# Nanobody variants against a RiboL-PSP-HEPN domain-containing protein

The target is a RiboL-PSP-HEPN domain-containing protein from Actinomycetes.

Target sequence: MAIAHPQTRQFESFVRNLSYARKMVRAGQALEVLSPKGIDTADFYRAAWVQSIAALEHWVQEEVLRRVAEEAAKDDPDMPRKLRDYPLPLHCVEQVQRGDTTTAEVVAERVRQDIARQTLQNPDAIAKVMALVTDVKVWREGAKWVNRWNQYRTSYDEKRLRGQYVLLLRRRNQIAHDADLIDGDLKQRRPIGEPDVTDALNWIERIALALAYALEGDASKPPAHPIPAPALTENSEAQVEINQASTE

Starting nanobody, numbered sequentially along the chain: QVQLQESGGGLVQPGGSLRLSCAASGFTFSRYHMSWVRQAPEKGLEWVSTITSDGQIIYYKDSVKGRFTVSRDNAKNTLYLQMNSLKPEDAAQYYCARLKGGGDYDDLDQIDLRGQGTQVTVSS

Here is the predicted structure of the unmutated complex.
């Protein structure tokens, strides 16, 4: 059973980008069966891992930009303190004072420029960016959603959920920056299998959903009916049938 | 026959060390995440640690973190648990467990196979 996805273009783009990573996993599985010489088929799993995190980071940026733009368009903006306190260059202030633009428009444009330069290298970076559009502690509220989806059989807290993301990032960094070589070894790369990358992709989707639900509201409000936990390899409408055929 | 066989348990003083081994047979070991779980007398099964099928990510219960080290050798179909700085509360029957997947790393409901266990006793 699947958790309902947000109906925004931004989240649909995330799902599509994650589907490319899932297709890389399927390609790696197919090539393993063929046992081709001179190709390390695990590289498809490595590529999928990197792509999955890129998909999440892109979604966070686009979702925040959407919400800043929506807030800036309101007649009476209800901005979180961090957005309200956003620093502006003096020339932007001068433009507002001349009546060439509004404070809200200048803030929105400045946020867009600053986010375009940022990398989201840890959970705090995500929380900082999201604090522009919510006063909710997104990792803490997201952890509550994860427990709800697990029918409260788990007790995730903020630290545990953040820790899970850190582990996924660490492997991405090993792949992207260390050529995935074992520490102190110039030849041998870290092993990776399909179950490992499939878990990672499923976790990235679960984290994206947890953050998205945290942004929509207070997780202390009970759902109208139970929300089932994400299944392994489930969560895109196109991927479910293929993953069921290719998983243990 | 699909099975897991634990070994290496014994009696140790507080602060001592033990190394547990788990030999897997009858299935493709490298395709499964594996866990160590333990059970003290008159207590329920308690999750201790999980290692991913490729050995690259390891999860530990907070109370054992820094003292216990899990590893696996997929070429030898063997899971290991190095236990250092042992405490009386670590005394338990330790089980090697195979996980079916699709749940959380500490979810005991994921276990679809476990061995007979090996006893760890900590006393002065």
């Amino acid at each position: 059973m699947a958790i309902a996805h947000p109906q925004t273009r931004q989240f649909e783009s995330f799902v599509r980008n994650l589907s490319y990573a899932r297709k890389m996993v399927r390609a790696g599985q197919a090539l393993e069966v063929l046992s081709p010489k001179g190709i390390d088929t695990a590289d498809f799993y490595r590529a999928a891992w990197v792509q999955s995190i890129a998909a999440l980071e892109h979604w966070v940026q686009e979702e925040v930009l959407r919400r800043v733009a929506e807030e800036a368009a309101k007649d009476d903006p209800d901005m979180p303190r961090k957005l309200r306190d956003y620093p502006l260059p003096l020339h932007c202030v001068e433009q507002v004072q001349r009546g060439d633009t509004t404070t809200a428009e200048v803030v929105a444009e400045r946020v867009r420029q600053d986010i375009a330069r940022q990398t989201l290298q840890n959970p705090d970076a995500i929380a900082k960016v999201m604090a522009l559009v919510t006063d909710v502690k997104v990792w803490r509220e997201g952890a509550k959603w994860v427990n709800r989806w697990n029918q409260y059989r788990t007790s995730y807290d903020e630290k545990r959920l953040r820790g899970q993301y850190v582990l996924l990032l660490r492997r991405r960094n090993q792949i992207a920056h260390d050529a995935d070589l074992i520490d102190g070894d110039l030849k041998q790369r870290r092993p990776i299998g399909e179950p490992d990358v499939t878990d990672a992709l499923n976790w990235i989707e679960r984290i994206a959903l947890a953050l998205a639900y945290a942004l929509e509201g207070d997780a202390s409000k009970p759902p109208a009916h139970p929300i089932p936990a994400p299944a392994l390899t489930e969560n895109s409408e196109a991927q479910v049938e293929i993953n069921q055929a290719s998983t243990e | 026959q699909v099975q897991l066989q634990e070994s290496g348990g014994g009696l140790v003083q507080p602060g001592g060390s033990l190394r547990l081994s788990c030999a897997a047979s009858g299935f493709t070991f490298s395709r499964y995440h594996m866990s160590w779980v333990r059970q003290a007398p008159e207590k329920g099964l308690e999750w201790v640690s999980t290692i991913t099928s490729d050995g690259q990510i390891i999860y530990y219960k907070d109370s054992v973190k820094g003292r216990f080290t899990v590893s696996r050798d997929n070429a030898k179909n063997t899971l290991y648990l190095q236990m250092n700085s042992l405490k009386p509360e670590d005394a338990a029957q330790y089980y090697c467990a195979r996980l079916k997947g699709g749940g959380d790393y500490d979810d005991l409901d994921q276990i679809d196979l476990r061995g007979q266990g090996t006893q760890v006793t900590v006393s002065s």

Every structure and binding effect described here is a computational prediction, not a measurement.

## 1. Y59Q

The starting nanobody is our first reference. Its Tyr59, in CDR2, hydrogen-bonds to target Gln164 and packs against both Gln164 and Leu167. With glutamine here, predicted binding is reduced. The nanobody docks differently and residue 59 retains only the Leu167 contact, suggesting that a flexible amide cannot replace the phenol on this helix. Tyr59 stays.

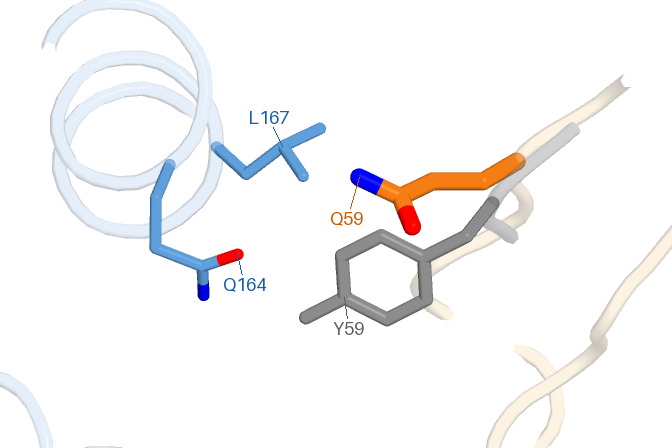
Y59Q beside target Gln164 and Leu167, with the old side chain gray, the new one orange and target residues blue. Dashes in these pictures mark polar contacts in a single prediction; the description keeps to bonds found in a majority of the models.

## 2. D54M

Asp54 of CDR2 forms a salt bridge with target Arg171 and lies against Pro191, Ile192 and Asp196, with a backbone hydrogen bond to the last. Methionine improves predicted binding, and this variant becomes the reference. In a shifted pose, Met54 covers the same three residues plus target Gly193. Removing a negative charge beside Asp196 while adding nonpolar surface probably outweighs the lost salt bridge.

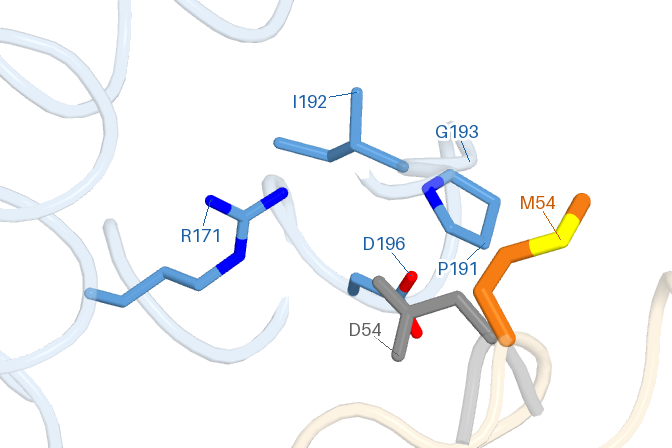
D54M with target Arg171, Pro191, Ile192, Gly193 and Asp196.

## 3. H33L/Y105H

His33 in CDR1 rests on target Pro195 and hydrogen-bonds to Asp199, while Tyr105 in CDR3 packs and hydrogen-bonds with target Arg160. Predicted binding is greatly reduced, so neither change is kept. Leu33 still touches Pro195 but cannot make the hydrogen bond, and His105 leaves Arg160 for target Asp199 and Trp203. The lost polar contacts may be responsible, though the two changes cannot be separated.

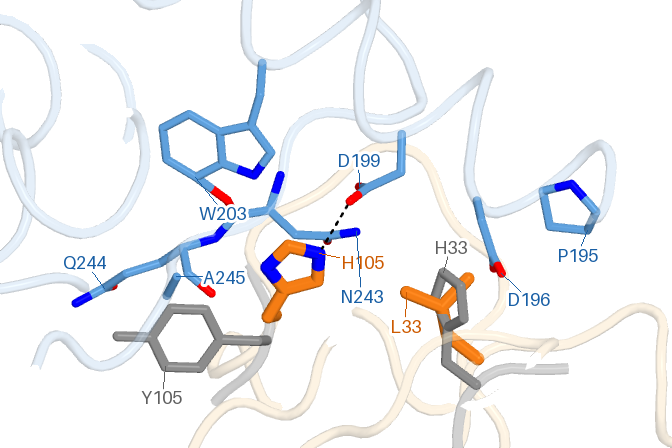
H33L/Y105H near target Pro195, Asp196, Asp199 and Trp203.

## 4. Q56V

Gln56 in CDR2 lies along target Arg171, Arg190 and Pro191. Predicted binding is improved with valine, which is carried forward. The pose adjusts so that Val56 meets target Trp49, Ile192 and Asp196 as well as Arg171, and binder Thr52 and the Met54 backbone gain hydrogen bonds to Asp196. A compact hydrophobic side chain seems to let CDR2 settle more closely.

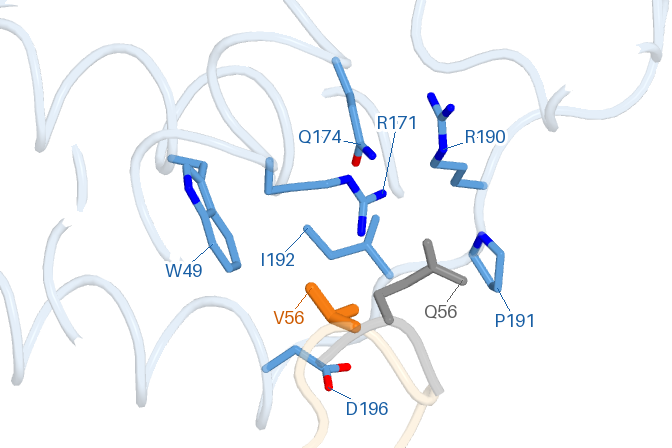
Q56V among target Trp49, Arg171, Arg190, Pro191, Ile192 and Asp196.

## 5. R31D

Arg31 of CDR1 makes a salt bridge with target Glu194. Reversing its charge reduces predicted binding, and arginine stays. Asp31 only grazes target Pro195. The likely cost is the ion pair, which an acid cannot form with glutamate.

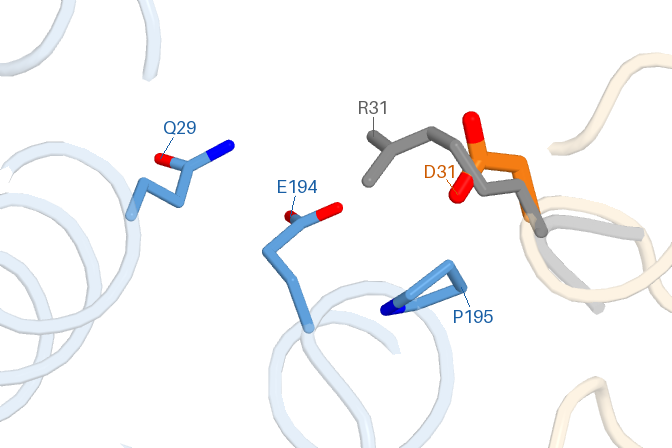
R31D with target Gln29, Glu194 and Pro195.

## 6. Y105E

Binder Tyr105 leans on target Arg160 and hydrogen-bonds to it. Glutamate leaves predicted binding much reduced and is dropped. Although it could in principle pair with that arginine, Glu105 merely brushes target Lys221 in a shifted pose. The reach and flat surface of tyrosine may matter more here than charge.

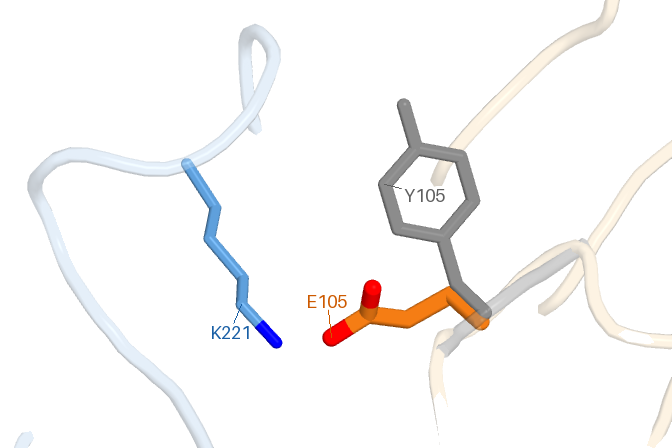
Y105E near target Lys221, with the reference binder superimposed on the variant's pose.

## 7. Y59N

Asparagine replaces binder Tyr59, which contacts target Gln164 and Leu167. Predicted binding is sharply reduced, and the reference stands. Asn59 hardly reaches Leu167 and appears too short to bond with Gln164. Binder Tyr105 also trades target Arg160 for Asp199, which may add to the loss.

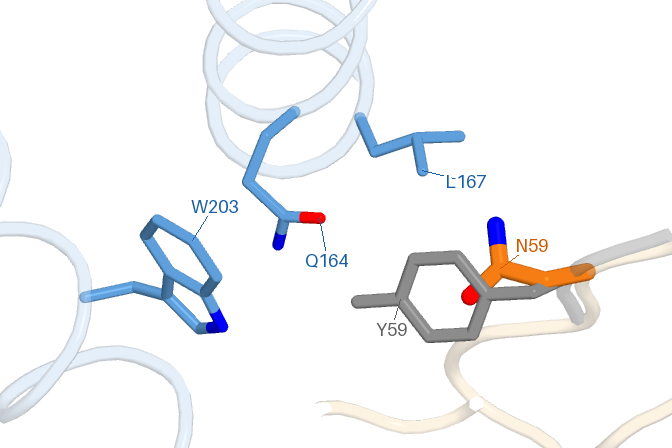
Y59N with target Gln164, Leu167 and Trp203.

## 8. V56F/G103F

Binder Val56 sits among target Trp49, Arg171, Ile192 and Asp196, whereas Gly103 in CDR3 has no persistent contact. Together the changes greatly reduce predicted binding and are discarded. Phe103 reaches target Asn202, Trp203 and Arg206, but Phe56 moves to target Arg190 and Pro191, and CDR2 loses hydrogen bonds to Asp196. Crowding at position 56 is plausible, but this variant cannot assign the loss to either change.

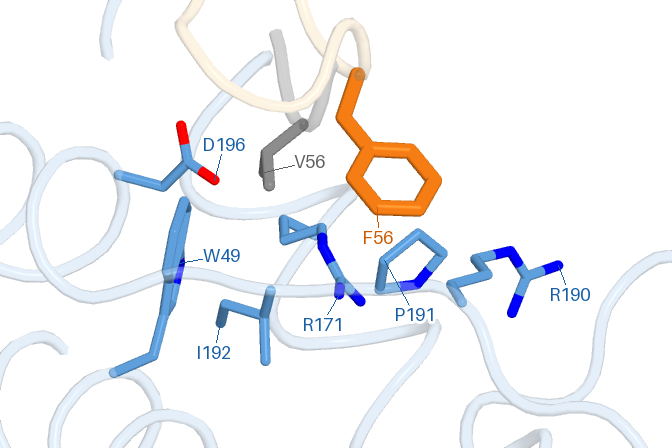
V56F with target Trp49, Arg171, Arg190, Pro191, Ile192 and Asp196.

## 9. T52H/G103M

Thr52 in CDR2 hydrogen-bonds to target Asp196, and binder Gly103 has no steady partner. This pair improves predicted binding and gives the new reference. His52 packs against Asp196 and hydrogen-bonds to target Asp199. Met103 lies across target Asn202, Trp203 and Arg206, with a backbone hydrogen bond to Trp203. Both loops engage this helix more fully, which probably explains the gain, though each change's share is unknown.

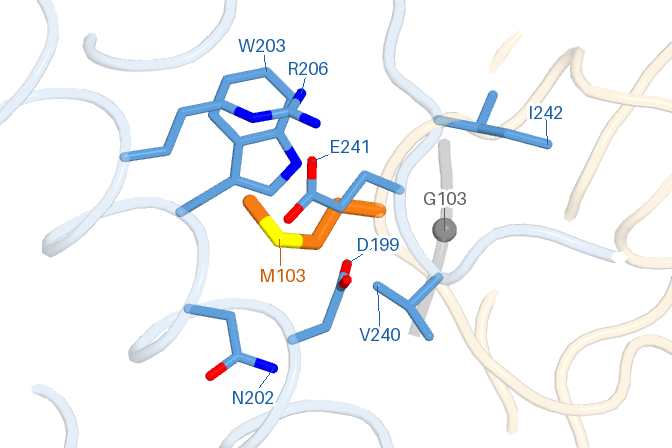
G103M near target Asp199, Asn202, Trp203 and Arg206, with the earlier binder superimposed on the variant's pose.

## 10. D104L

Asp104 in CDR3 hydrogen-bonds to target Asn150 and Tyr156, touches Thr154 and forms a salt bridge with Arg206. With leucine, predicted binding is strongly reduced, so aspartate is retained. The pose shifts, leaving Leu104 against Asn150 alone. Leucine has a similar branched shape, so the missing carboxylate is the likely cause.

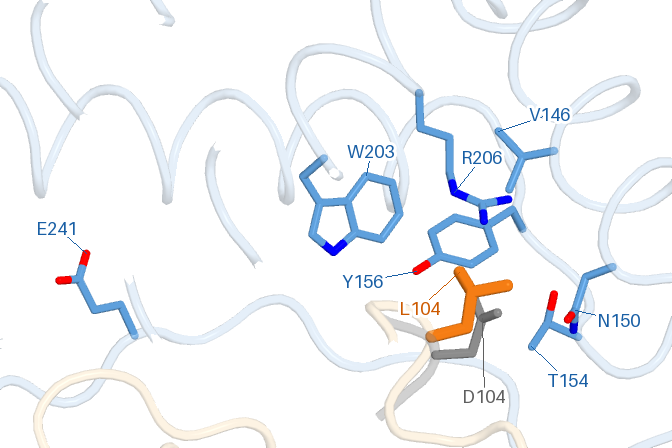
D104L among target Asn150, Thr154, Tyr156 and Arg206.

## 11. V56F

Binder Val56, now against target Trp49, Ile192 and Asp196, becomes phenylalanine with no accompanying change. Predicted binding is reduced, and valine stays. Phe56 contacts target Arg190 instead, and binder Ile57 comes off target Leu167. The ring is presumably too large for the space valine fills.

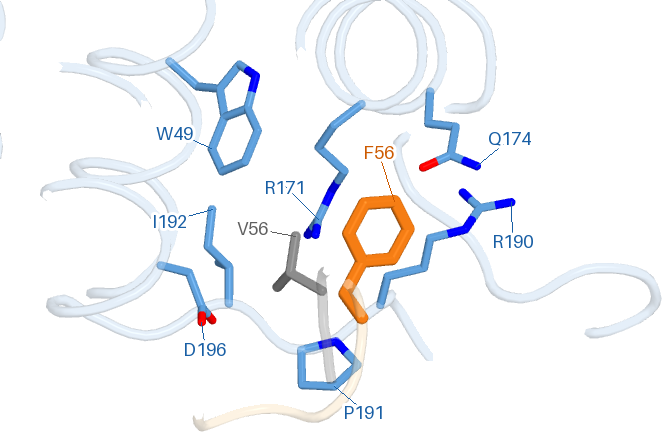
V56F beside target Trp49, Arg190, Ile192 and Asp196.

## 12. Y59H

Histidine takes the place of binder Tyr59, the partner of target Gln164 and Leu167. The variant has reduced predicted binding and is set aside. His59 makes only glancing contact with either residue and lacks the hydrogen bond to Gln164. A smaller polar ring apparently cannot span the gap.

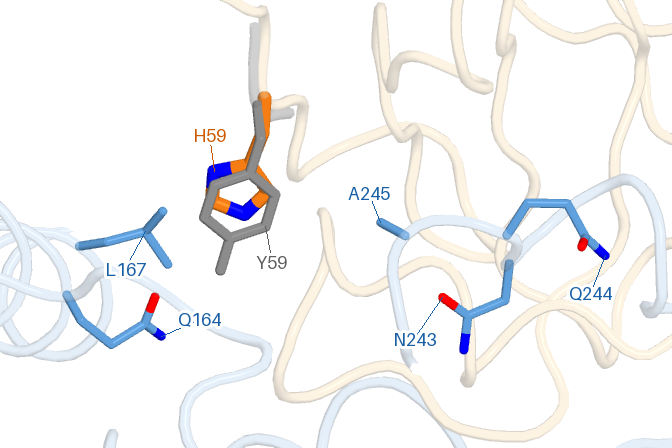
Y59H with target Gln164 and Leu167.

## 13. D104G

This change removes the side chain of binder Asp104, which contacts target Asn150, Thr154, Tyr156 and Arg206. Predicted binding is greatly reduced, and the reference holds. Gly104 has no lasting contact and the nanobody adopts another pose, suggesting that the aspartate helps fix its orientation.

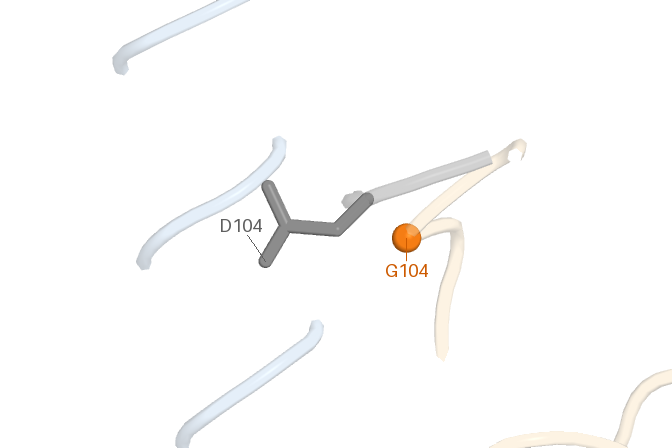
D104G, with the reference binder superimposed on the variant's pose.

## 14. K100L/D104N

In CDR3, Lys100 has no regular target partner, while Asp104 bonds to target Asn150, Tyr156 and Arg206. A large reduction in predicted binding follows, and both changes are dropped. The nanobody docks differently, with neither new residue holding a contact. This fits a need for negative charge at position 104, although K100L may contribute.

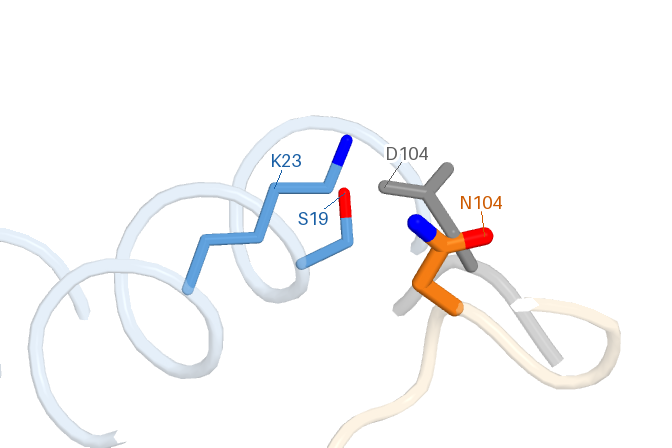
D104N near target Ser19 and Lys23, with the reference binder superimposed on the variant's pose.

## 15. K100W/D107E

Binder Lys100 makes no steady contact, and Asp107, also in CDR3, forms a salt bridge with target Arg153. Predicted binding is severely reduced, so neither change is adopted. The variant cannot be placed reliably on the target, leaving no contacts to explain the result.

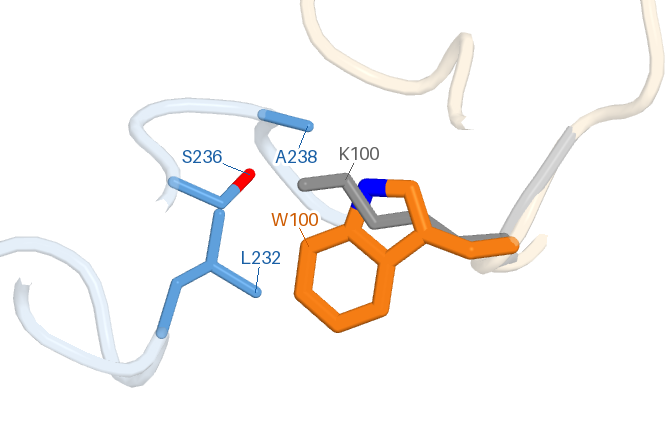
K100W near target Leu232, Ser236 and Ala238, with the variant superimposed on the reference pose.

## 16. M103E

Binder Met103 covers target Asn202, Trp203 and Arg206. Glutamate greatly reduces predicted binding, and methionine stays. No trustworthy pose emerges, so the reason is tentative: burying a carboxylate against Trp203 may be costly, even with Arg206 nearby.

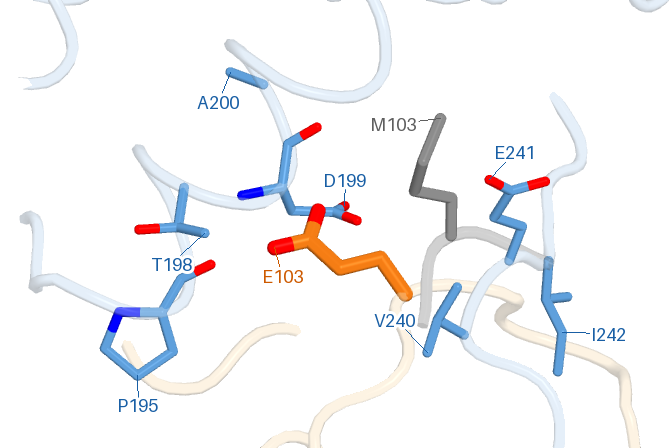
M103E near target Pro195, Thr198, Asp199 and Ala200, with the variant superimposed on the reference pose.

## What this target wants from a binder

The best design is variant 9, which carries T52H/D54M/Q56V/G103M. Its predicted binding is greatly improved over the start, and its interface is modelled with confidence.

Final sequence: QVQLQESGGGLVQPGGSLRLSCAASGFTFSRYHMSWVRQAPEKGLEWVSTIHSMGVIIYYKDSVKGRFTVSRDNAKNTLYLQMNSLKPEDAAQYYCARLKGGMDYDDLDQIDLRGQGTQVTVSS

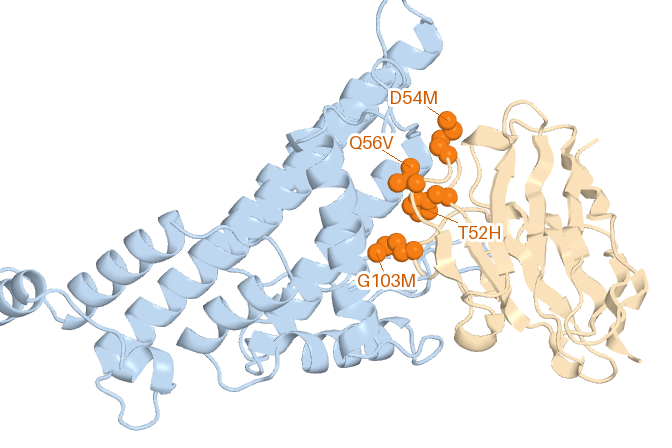
The final complex, with the target pale blue, the binder pale orange and the side chains changed by T52H/D54M/Q56V/G103M as orange spheres.

In CDR2, the predictions favor nonpolar side chains of suitable size: methionine at 54 against target Pro191 and Ile192, and a compact valine at 56 beside target Trp49. Binder His52, Ser53 and the Met54 backbone supply hydrogen bonds to the target's acidic patch at Asp196 and Asp199. Position 59 prefers tyrosine, long enough to engage both target Gln164 and Leu167. In CDR1, Arg31 complements target Glu194, and His33 rests on target Pro195.

In CDR3, the predictions favor methionine over glutamate at 103, against target Trp203, and aspartate at 104, linking target Asn150, Tyr156 and Arg206. Binder Tyr105 and Asp106 hold target Arg160, while binder Asp107 and Asp109 pair with target Arg153, although those three aspartates are never tested alone.

The models argue against acids at binder positions 31, 54, 103 and 105, a bulky ring at 56, smaller polar residues at 59, and loss of the carboxylate at 104.